The starting design was an 83-residue helical minibinder, modelled against a MarR family transcriptional regulator from Alphaproteobacteria.

Target sequence: MSAISRHAAATSVPDDAGSDAGDDGRLSAIPQIALGPLATSLGFHLRLAQIRAFDAFFAAFAEEGLQPGGFSVLITIGENPGIRQGVLAAALMIKRSHMAKIVQGFGEAGLIERRVPPDDRRAVELTLTGDGHRLVEAKRAKFRQHEQASAACLTPDERQTLFALLRKLNGL

Starting binder sequence: MLSFRERQMRRFKRELRRFLRRYLRRRRRNGPSNRLLYDFYRRVFRYLIDNIFSNDALQHFFSFMIFMSATTDEDDLLDFVDD

The predicted pose of the binder on its target:
């Protein structure tokens, strides 16, 4: 759904009534335009890539109910059983007060358990419940499938290079 | 007197609340659906991209999406927006 398609003056598309009772209203391939100085603008390319990635994610997951924020919290707990709530908040860059509300919500939903260690009553340690594990595993395959399909115009080597460069650019 | 960052965050919270109230009305009328939820998220994200460059607003929205995945209670959601 690349929406470079233009209405009016630039396109007088021939009325293709010669094709049979096929799909009219389908978008055609969109021609490349000259970018001029934007061709080397990092901000321009990153903005376009972000919009395309976000639209692709929502198109792929609108019917599946994958919620990326909640998934990141649950997957991190699953990869780090017993993680301290404060450590989780720091790792995901979430304010401690917000994390406390999030953890309470997932606990009430039956997806995580909270444990206060006997030797440190101020700590809260987090693990997934059986339902939490089941949810993460059910969503993991779909997330991986989406990631493999995203940027399908790139070869696997090109994808790997892109991610390495993006990590370097972001100081990761 | 509010700083620029405080005014931007107050504006974002006001708009997030408006988007959320629209979503909640639709959810009450039509029942919950993933399409309705993702339309809401897409609208907020587009607003952020178009109107505000703010790490604080992005972090607040990210935290809200996580909270929303953990609860459906309307009063809790509206209260979270203002935190």
């Amino acid at each position: 759904m690349s929406a470079i398609s233009r209405h009016a003056a630039a396109t007088s598309v021939p009325d293709d009534a010669g094709s049979d009772a096929g799909d009219d209203g389908r978008l055609s391939a969109i021609p490349q335009i000259a970018l001029g100085p934007l061709a080397t603008s990092l901000g321009f390319h990153l903005r376009l890539a972000q919009i395309r990635a976000f639209d692709a994610f929502f198109a792929a997951f609108a019917e599946e109910g994958l919620q990326p924020g909640g998934f990141s919290v649950l997957i991190t707990i699953g990869e780090n059983p017993g993680i301290r709530q404060g450590v989780l908040a720091a790792a995901l860059m979430i304010k401690r007060s917000h994390m406390a509300k999030i953890v309470q919500g997932f606990g009430e939903a039956g997806l995580i358990e909270r444990r206060v260690p006997p030797d440190d009553r101020r700590a809260v340690e987090l693990t997934l419940t059986g339902d939490g594990h089941r949810l993460v595993e059910a969503k993991r395959a779909k997330f991986r499938q989406h990631e493999q399909a995203s940027a399908a115009c790139l070869t696997p080597d090109e994808r790997q290079t892109l991610f390495a460069l993006l990590r370097k650019l972001n100081g990761l | 007197m509010l700083s620029f960052r405080e005014r931007q965050m107050r504006r974002f919270k006001r708009e997030l609340r408006r988007f959320l109230r629209r979503y909640l009305r639709r959810r009450r009328r039509n029942g919950p659906s993933n399409r309705l939820l993702y339309d809401f998220y897409r609208r907020v994200f587009r607003y952020l991209i178009d109107n505000i460059f703010s790490n604080d607003a992005l972090q607040h929205f990210f935290s809200f999406m996580i909270f929303m995945s953990a609860t459906t209670d309307e009063d809790d959601l509206l209260d979270f927006v203002d935190d």

Binder helix 2 lay across target Phe54, Phe58 and Phe61, with salt bridges to target Asp55 and Arg47. Helix 3 reached the target's loop around Gly69 and its helix bearing His98, Lys101 and Ile102, which binder helix 4 also touched. All structures and binding effects described here were computed, and however plausible, they remain predictions. Each mutant was made from the best design so far, compared with it, and carried forward only if it did better.

The first mutant carried Phe67→Tyr, at a helix 3 residue that packed against target Lys101 and Ile102. The substitution was predicted to raise affinity and was kept. Tyrosine held the same contacts, while the pose shifted and binder His60 met target His98. A hydroxyl-bearing ring may suit a site beside a lysine.

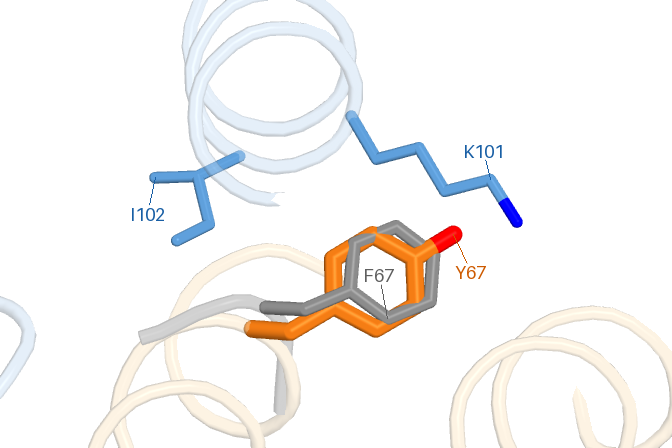
Phe67→Tyr beside target Lys101 and Ile102, with the old side chain gray, the new one orange and target residues blue. Each close-up shows one of several predicted models, with close polar atoms joined by dashes; the description keeps to bonds found in a majority of the models.

Leu37→Ile altered a helix 2 residue resting on target Phe61. Modelled binding was weaker. In a shifted pose, isoleucine left Phe61 and only grazed target Gln67, suggesting that branching near the backbone fitted poorly.

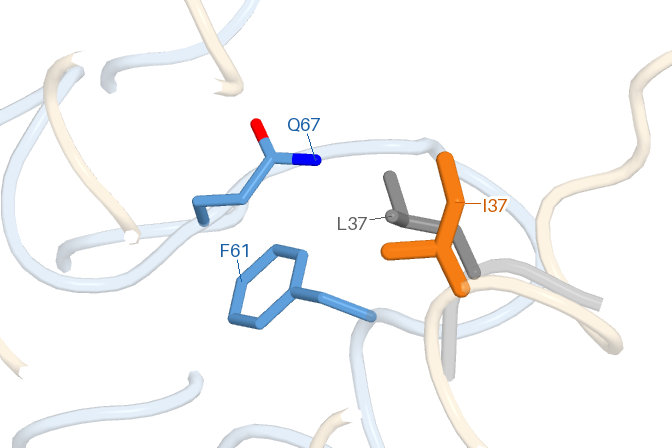
Leu37→Ile with target Phe61 and Gln67.

The next mutant combined Phe53→Tyr, in a loop against target Arg47, Leu58→Phe, at the fringe of target Gln50, and the reversion Tyr67→Phe, against target Lys101 and Ile102. It was predicted to bind less well. Tyr53 scarcely reached Arg47, Phe58 of the binder gained nothing, and binder His60 left target His98, mirroring the first mutant.

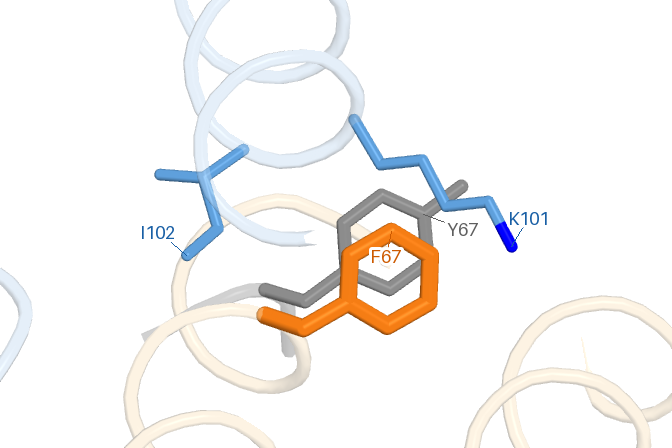
Tyr67→Phe with target Lys101 and Ile102.

Gln59→Ile, Ser63→Tyr and Asp83→Leu replaced polar residues that had, respectively, hydrogen-bonded to the backbone of target Met93, touched target His98, and bound target Lys95 and Lys101. The computation placed this mutant far below the best design so far. No reliable pose emerged; bulky, less polar side chains probably suited this polar patch badly.

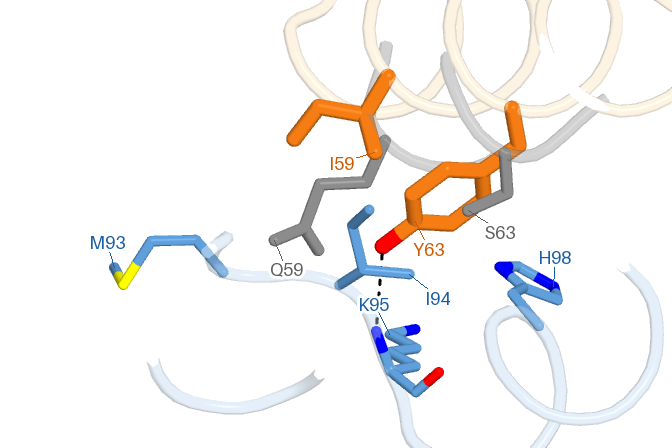
Ser63→Tyr and Gln59→Ile with target Met93, Ile94, Lys95 and His98.

Arg42→Met changed a helix 2 residue that by then only brushed target Phe58. It was predicted to loosen binding. Methionine did pack against Phe58 in a shifted pose, so the contacts did not explain the loss.

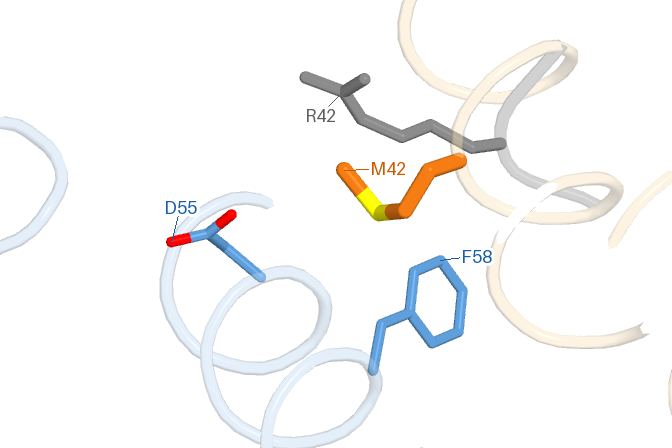
Arg42→Met with target Asp55 and Phe58.

Asn34→Asp, near target Phe61 and Gly65, was combined with Ile49→Leu, against target Ile51, and Ala70→Asn, against target Gly105 and Phe106. Together they reduced computed binding. Asn70 and Leu49 added hydrogen bonds with the backbones of target Gly105 and Arg47, but the pose moved and binder Phe62 traded target Phe54 for Ile94. The extra bonds may not have repaid that rearrangement.

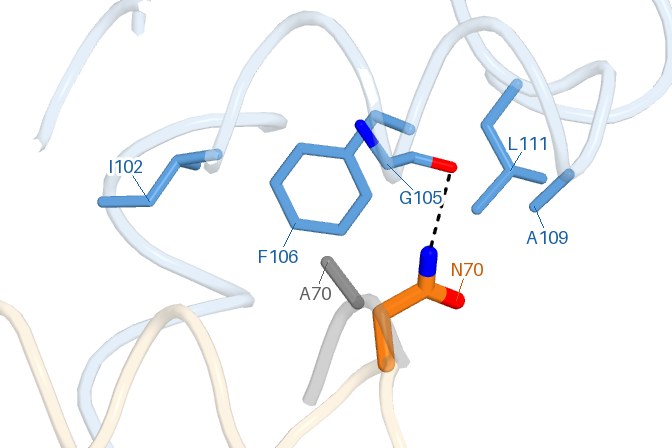
Ala70→Asn with target Gly105, Phe106 and their neighbours.

Another mutant joined Asn34→Ala and Leu58→Glu, both at lightly touching positions, with Ile66→Leu, which sat on target Gly69, Val73 and Ile102. Affinity was expected to fall. Glu58 formed a salt bridge with target Arg47 and Leu66 added target Ile94, yet the pose shifted and binder His60 lost target His98. No single cause could be identified.

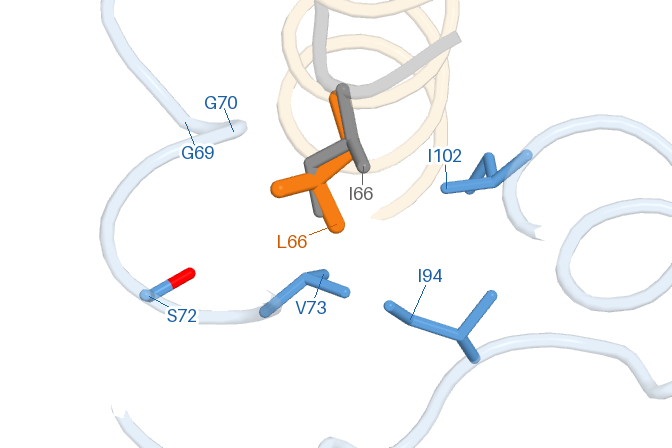
Ile66→Leu with target Gly69, Val73, Ile94 and Ile102.

Ala70→Leu, against target Gly105 and Phe106, was paired with Phe80→Thr, on helix 4 against target His98 and Lys101. Predicted binding was far weaker, and the model could not place the binder with confidence. Crowding at position 70, loss of the ring at 80, or both could have been responsible.

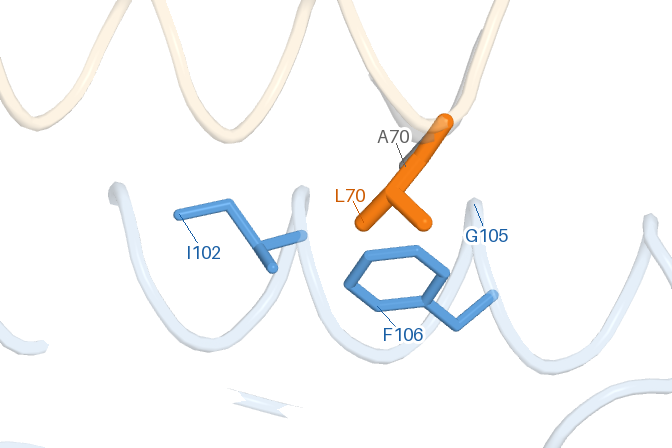
Ala70→Leu, laid onto the earlier design's pose, with target Ile102, Gly105 and Phe106.

Phe45→Met, Phe53→Leu and Tyr67→Arg removed rings from target Ile51 and Phe54, from target Arg47, and from target Lys101 and Ile102, respectively. This mutant was predicted to bind much less well, again without a trustworthy pose. Besides the lost aromatic packing, Arg67 may have been repelled by Lys101.

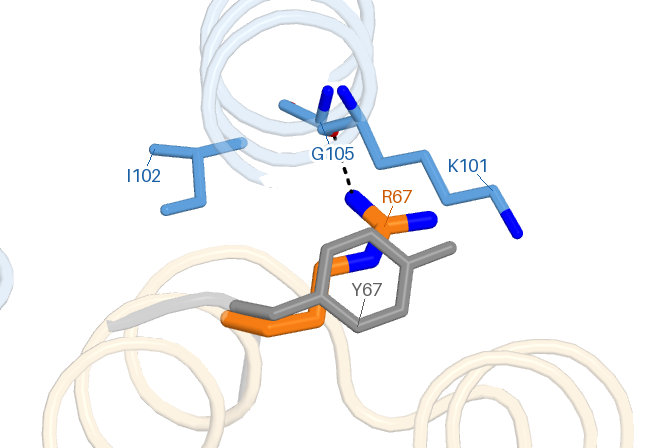
Tyr67→Arg with target Lys101, Ile102 and Gly105.

The following mutant carried Tyr41→Leu, on target Phe58, Ser63→Asp, on target His98, and Ser69→Asp, which touched target Gln67 and bonded to the backbone of target Gly70. The computation placed it above the best design so far, and it took over. Leu41 added target Pro68, Asp63 hydrogen-bonded to His98 and the backbone of target Lys95, and Asp69 kept its bond while reaching target Phe106. Carboxylates are good partners for backbone amides, which may have helped, although no substitution was tested alone.

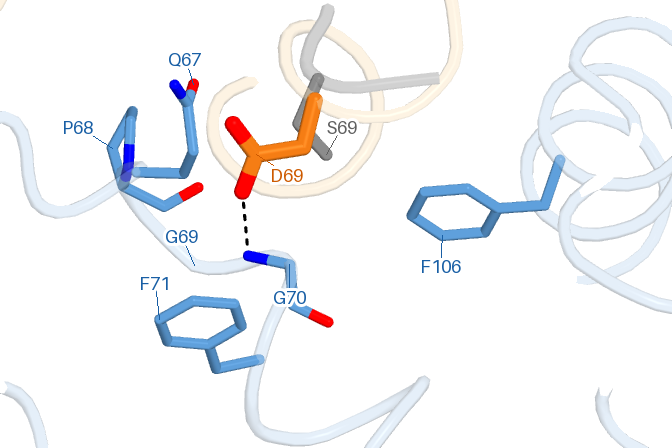
Ser69→Asp with target residues Gln67 to Phe71 and Phe106.

Asp63→Ser and Asp69→Ser then reversed both aspartates, alongside Tyr67→Leu at target Lys101 and Ile102. The mutant was predicted to hold the target far less tightly. The serines hydrogen-bonded to target His98 and Gln67, but the bonds to the backbones of target Lys95 and Gly70 disappeared, and Leu67 lost Lys101. The backbone bonds, the ring, or both evidently mattered.

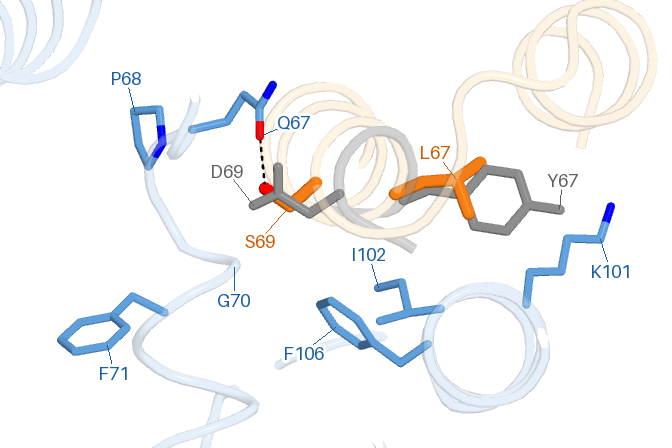
Asp69→Ser and Tyr67→Leu with target Gln67, Gly70, Lys101, Ile102 and Phe106.

Arg42→Tyr and Phe45→Tyr altered helix 2 residues that both lay on target Phe58, the latter also on target Phe54. The pair boosted computed binding and was retained. Both tyrosines kept those contacts, and binder Met65 moved from target Phe58 to Phe54. Rings with polar tips plausibly suited an aromatic patch bordered by target Gln50 and Asp55.

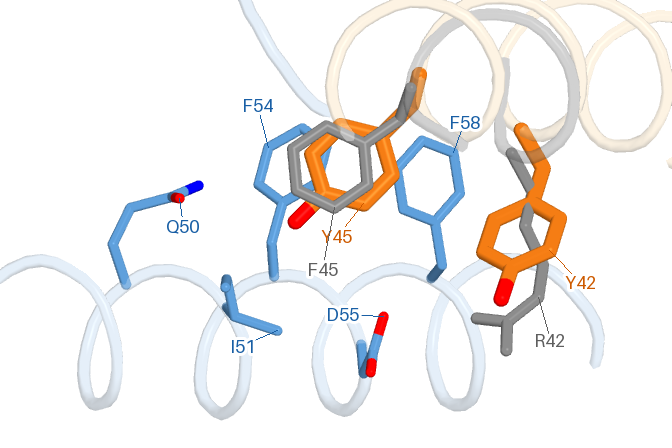
Phe45→Tyr and Arg42→Tyr with target Gln50, Phe54, Asp55 and Phe58.

Tyr42→His and Tyr45→Leu changed those same rings, together with Asp69→Gln beside target Phe106. This set was expected to lower affinity. His42 made only glancing contact with target Asp55 and Phe58, Leu45 kept its partners, and Gln69 bonded to the backbone of target Pro68. Less aromatic packing or the missing charge could have accounted for the decline.

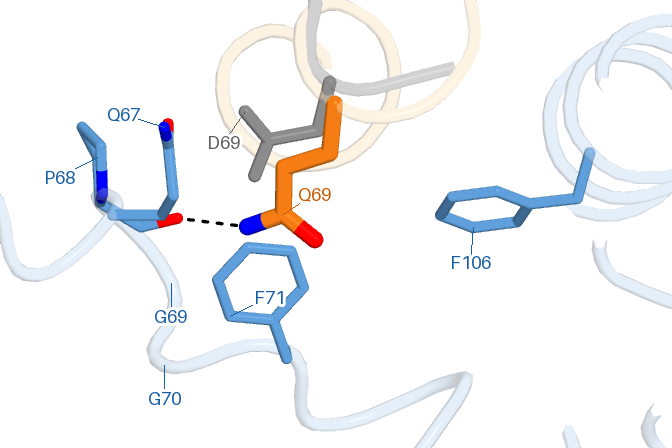
Asp69→Gln with target Pro68, Phe71, Phe106 and their neighbours.

Tyr38→Ala, on target Phe58, Phe61 and Ala62, was combined with Ile52→Gly, in a loop without lasting target contact, and Asp83→Ser, at target Lys95 and Lys101. Modelled binding was stronger, and all three were carried forward. Ala38 gave up Phe58, but binder Asn34 settled on target Gly65 and binder Arg35 formed a salt bridge with target Glu63. Ser83 exchanged the Lys101 salt bridge for a hydrogen bond to target His98. The smaller residue at 38 may have let helix 2 sit closer, though its share was not isolated.

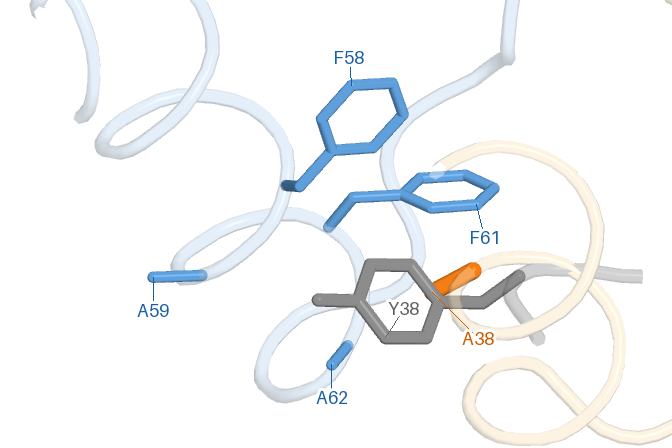
Tyr38→Ala with target Phe58, Ala59, Phe61 and Ala62.

Tyr45→Trp replaced a residue that now hydrogen-bonded to target Gln50 and packed on target Phe54 and Phe58. The mutant was predicted to bind about as well as the best design so far, so tyrosine stayed. Tryptophan lost the hydrogen bond but added target Ile51, perhaps an even exchange.

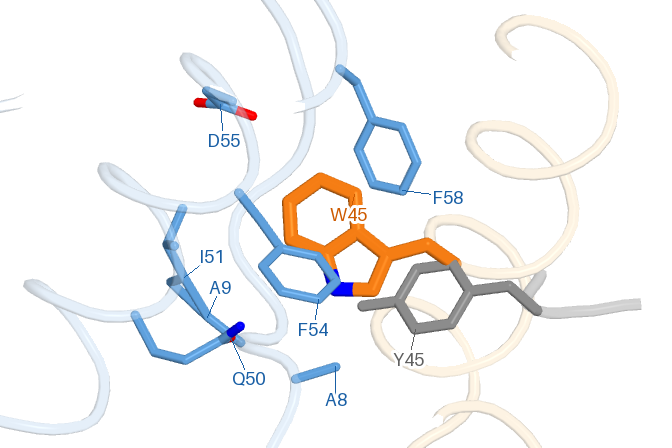
Tyr45→Trp with target Gln50, Ile51, Phe54 and Phe58.

Arg22→Asp, on helix 1 without steady target contact, accompanied Ala38→Val, on target Phe61 and Ala62, and Tyr45→Phe, at target Gln50, Phe54 and Phe58. The computation placed this mutant below the best design so far. Val38 reached Phe58, but Phe45 could not bond to Gln50, and binder Met65 and Met68 lost their hold on target Gly69 and Pro68. Added bulk at 38 or the missing hydroxyl may have unsettled the fit.

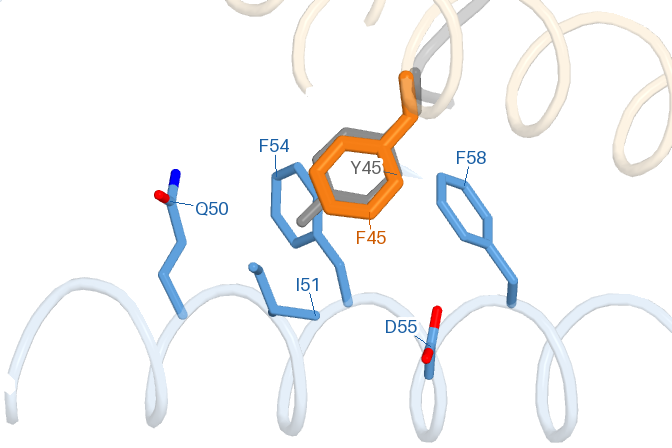
Tyr45→Phe with target Gln50, Ile51, Phe54 and Phe58.

Ala38→Ser and Ala70→Met replaced the alanines resting on target Phe61 and Ala62 and on target Gly105 and Phe106. They were predicted to make the binder hold less tightly. Ser38 bonded to the backbone of target Phe58 but left Phe61, Met70 traded Gly105 for target Leu111, and binder Leu37 and Asp69 lost packing. Every larger residue tried at 70 had appeared in a poorer mutant, hinting at limited room.

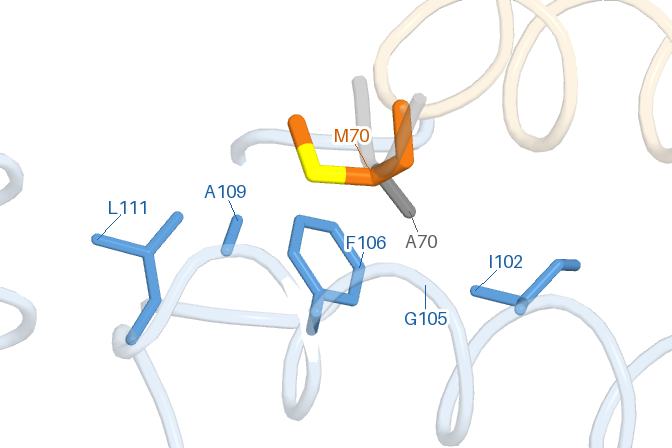
Ala70→Met with target Gly105, Phe106, Ala109 and Leu111.

The best design overall was the mutant that introduced Tyr38→Ala, Ile52→Gly and Asp83→Ser, on top of the retained Phe67→Tyr, Tyr41→Leu, Ser63→Asp, Ser69→Asp, Arg42→Tyr and Phe45→Tyr. It was predicted to bind far better than the starting design, with a confidently modelled interface.

Final binder sequence: MLSFRERQMRRFKRELRRFLRRYLRRRRRNGPSNRLLADFLYRVYRYLIDNGFSNDALQHFFDFMIYMDATTDEDDLLDFVDS

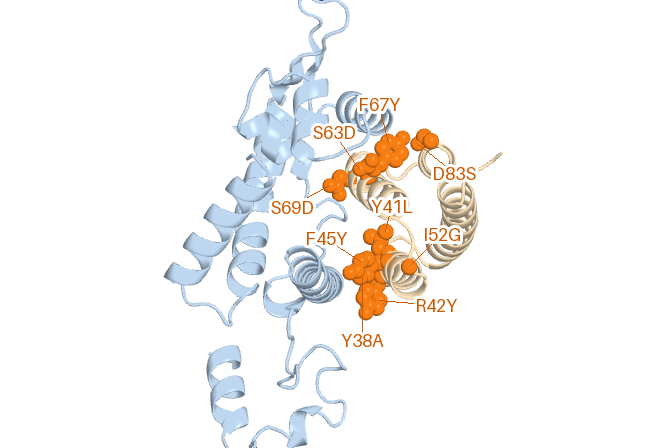
The final complex, with the target pale blue, the binder pale orange and side chains that differ from the start as orange spheres.

Against the target's Phe54, Phe58 and Phe61 patch, the predictions favored leucine at binder positions 37 and 41, alanine at 38, tyrosine at 42, and tyrosine or tryptophan at 45. On helix 3 they favored aspartate at 63, facing target Lys95 and His98, aspartate at 69, bonding to the backbone of target Gly69 to Phe71, and tyrosine at 67 against target Lys101 and Ile102. Binder Gln59, Ile66, Ala70 and Phe80 completed the interface and were best left in place. The predictions argued against isoleucine at 37, methionine at 42, enlarging position 70, bulky nonpolar groups near target Lys95 and His98, and removing the rings at 45, 67 or 80. Apart from the results at 37, 42 and 67 and the tolerance of tryptophan at 45, these preferences rested on combined substitutions and were correspondingly less certain.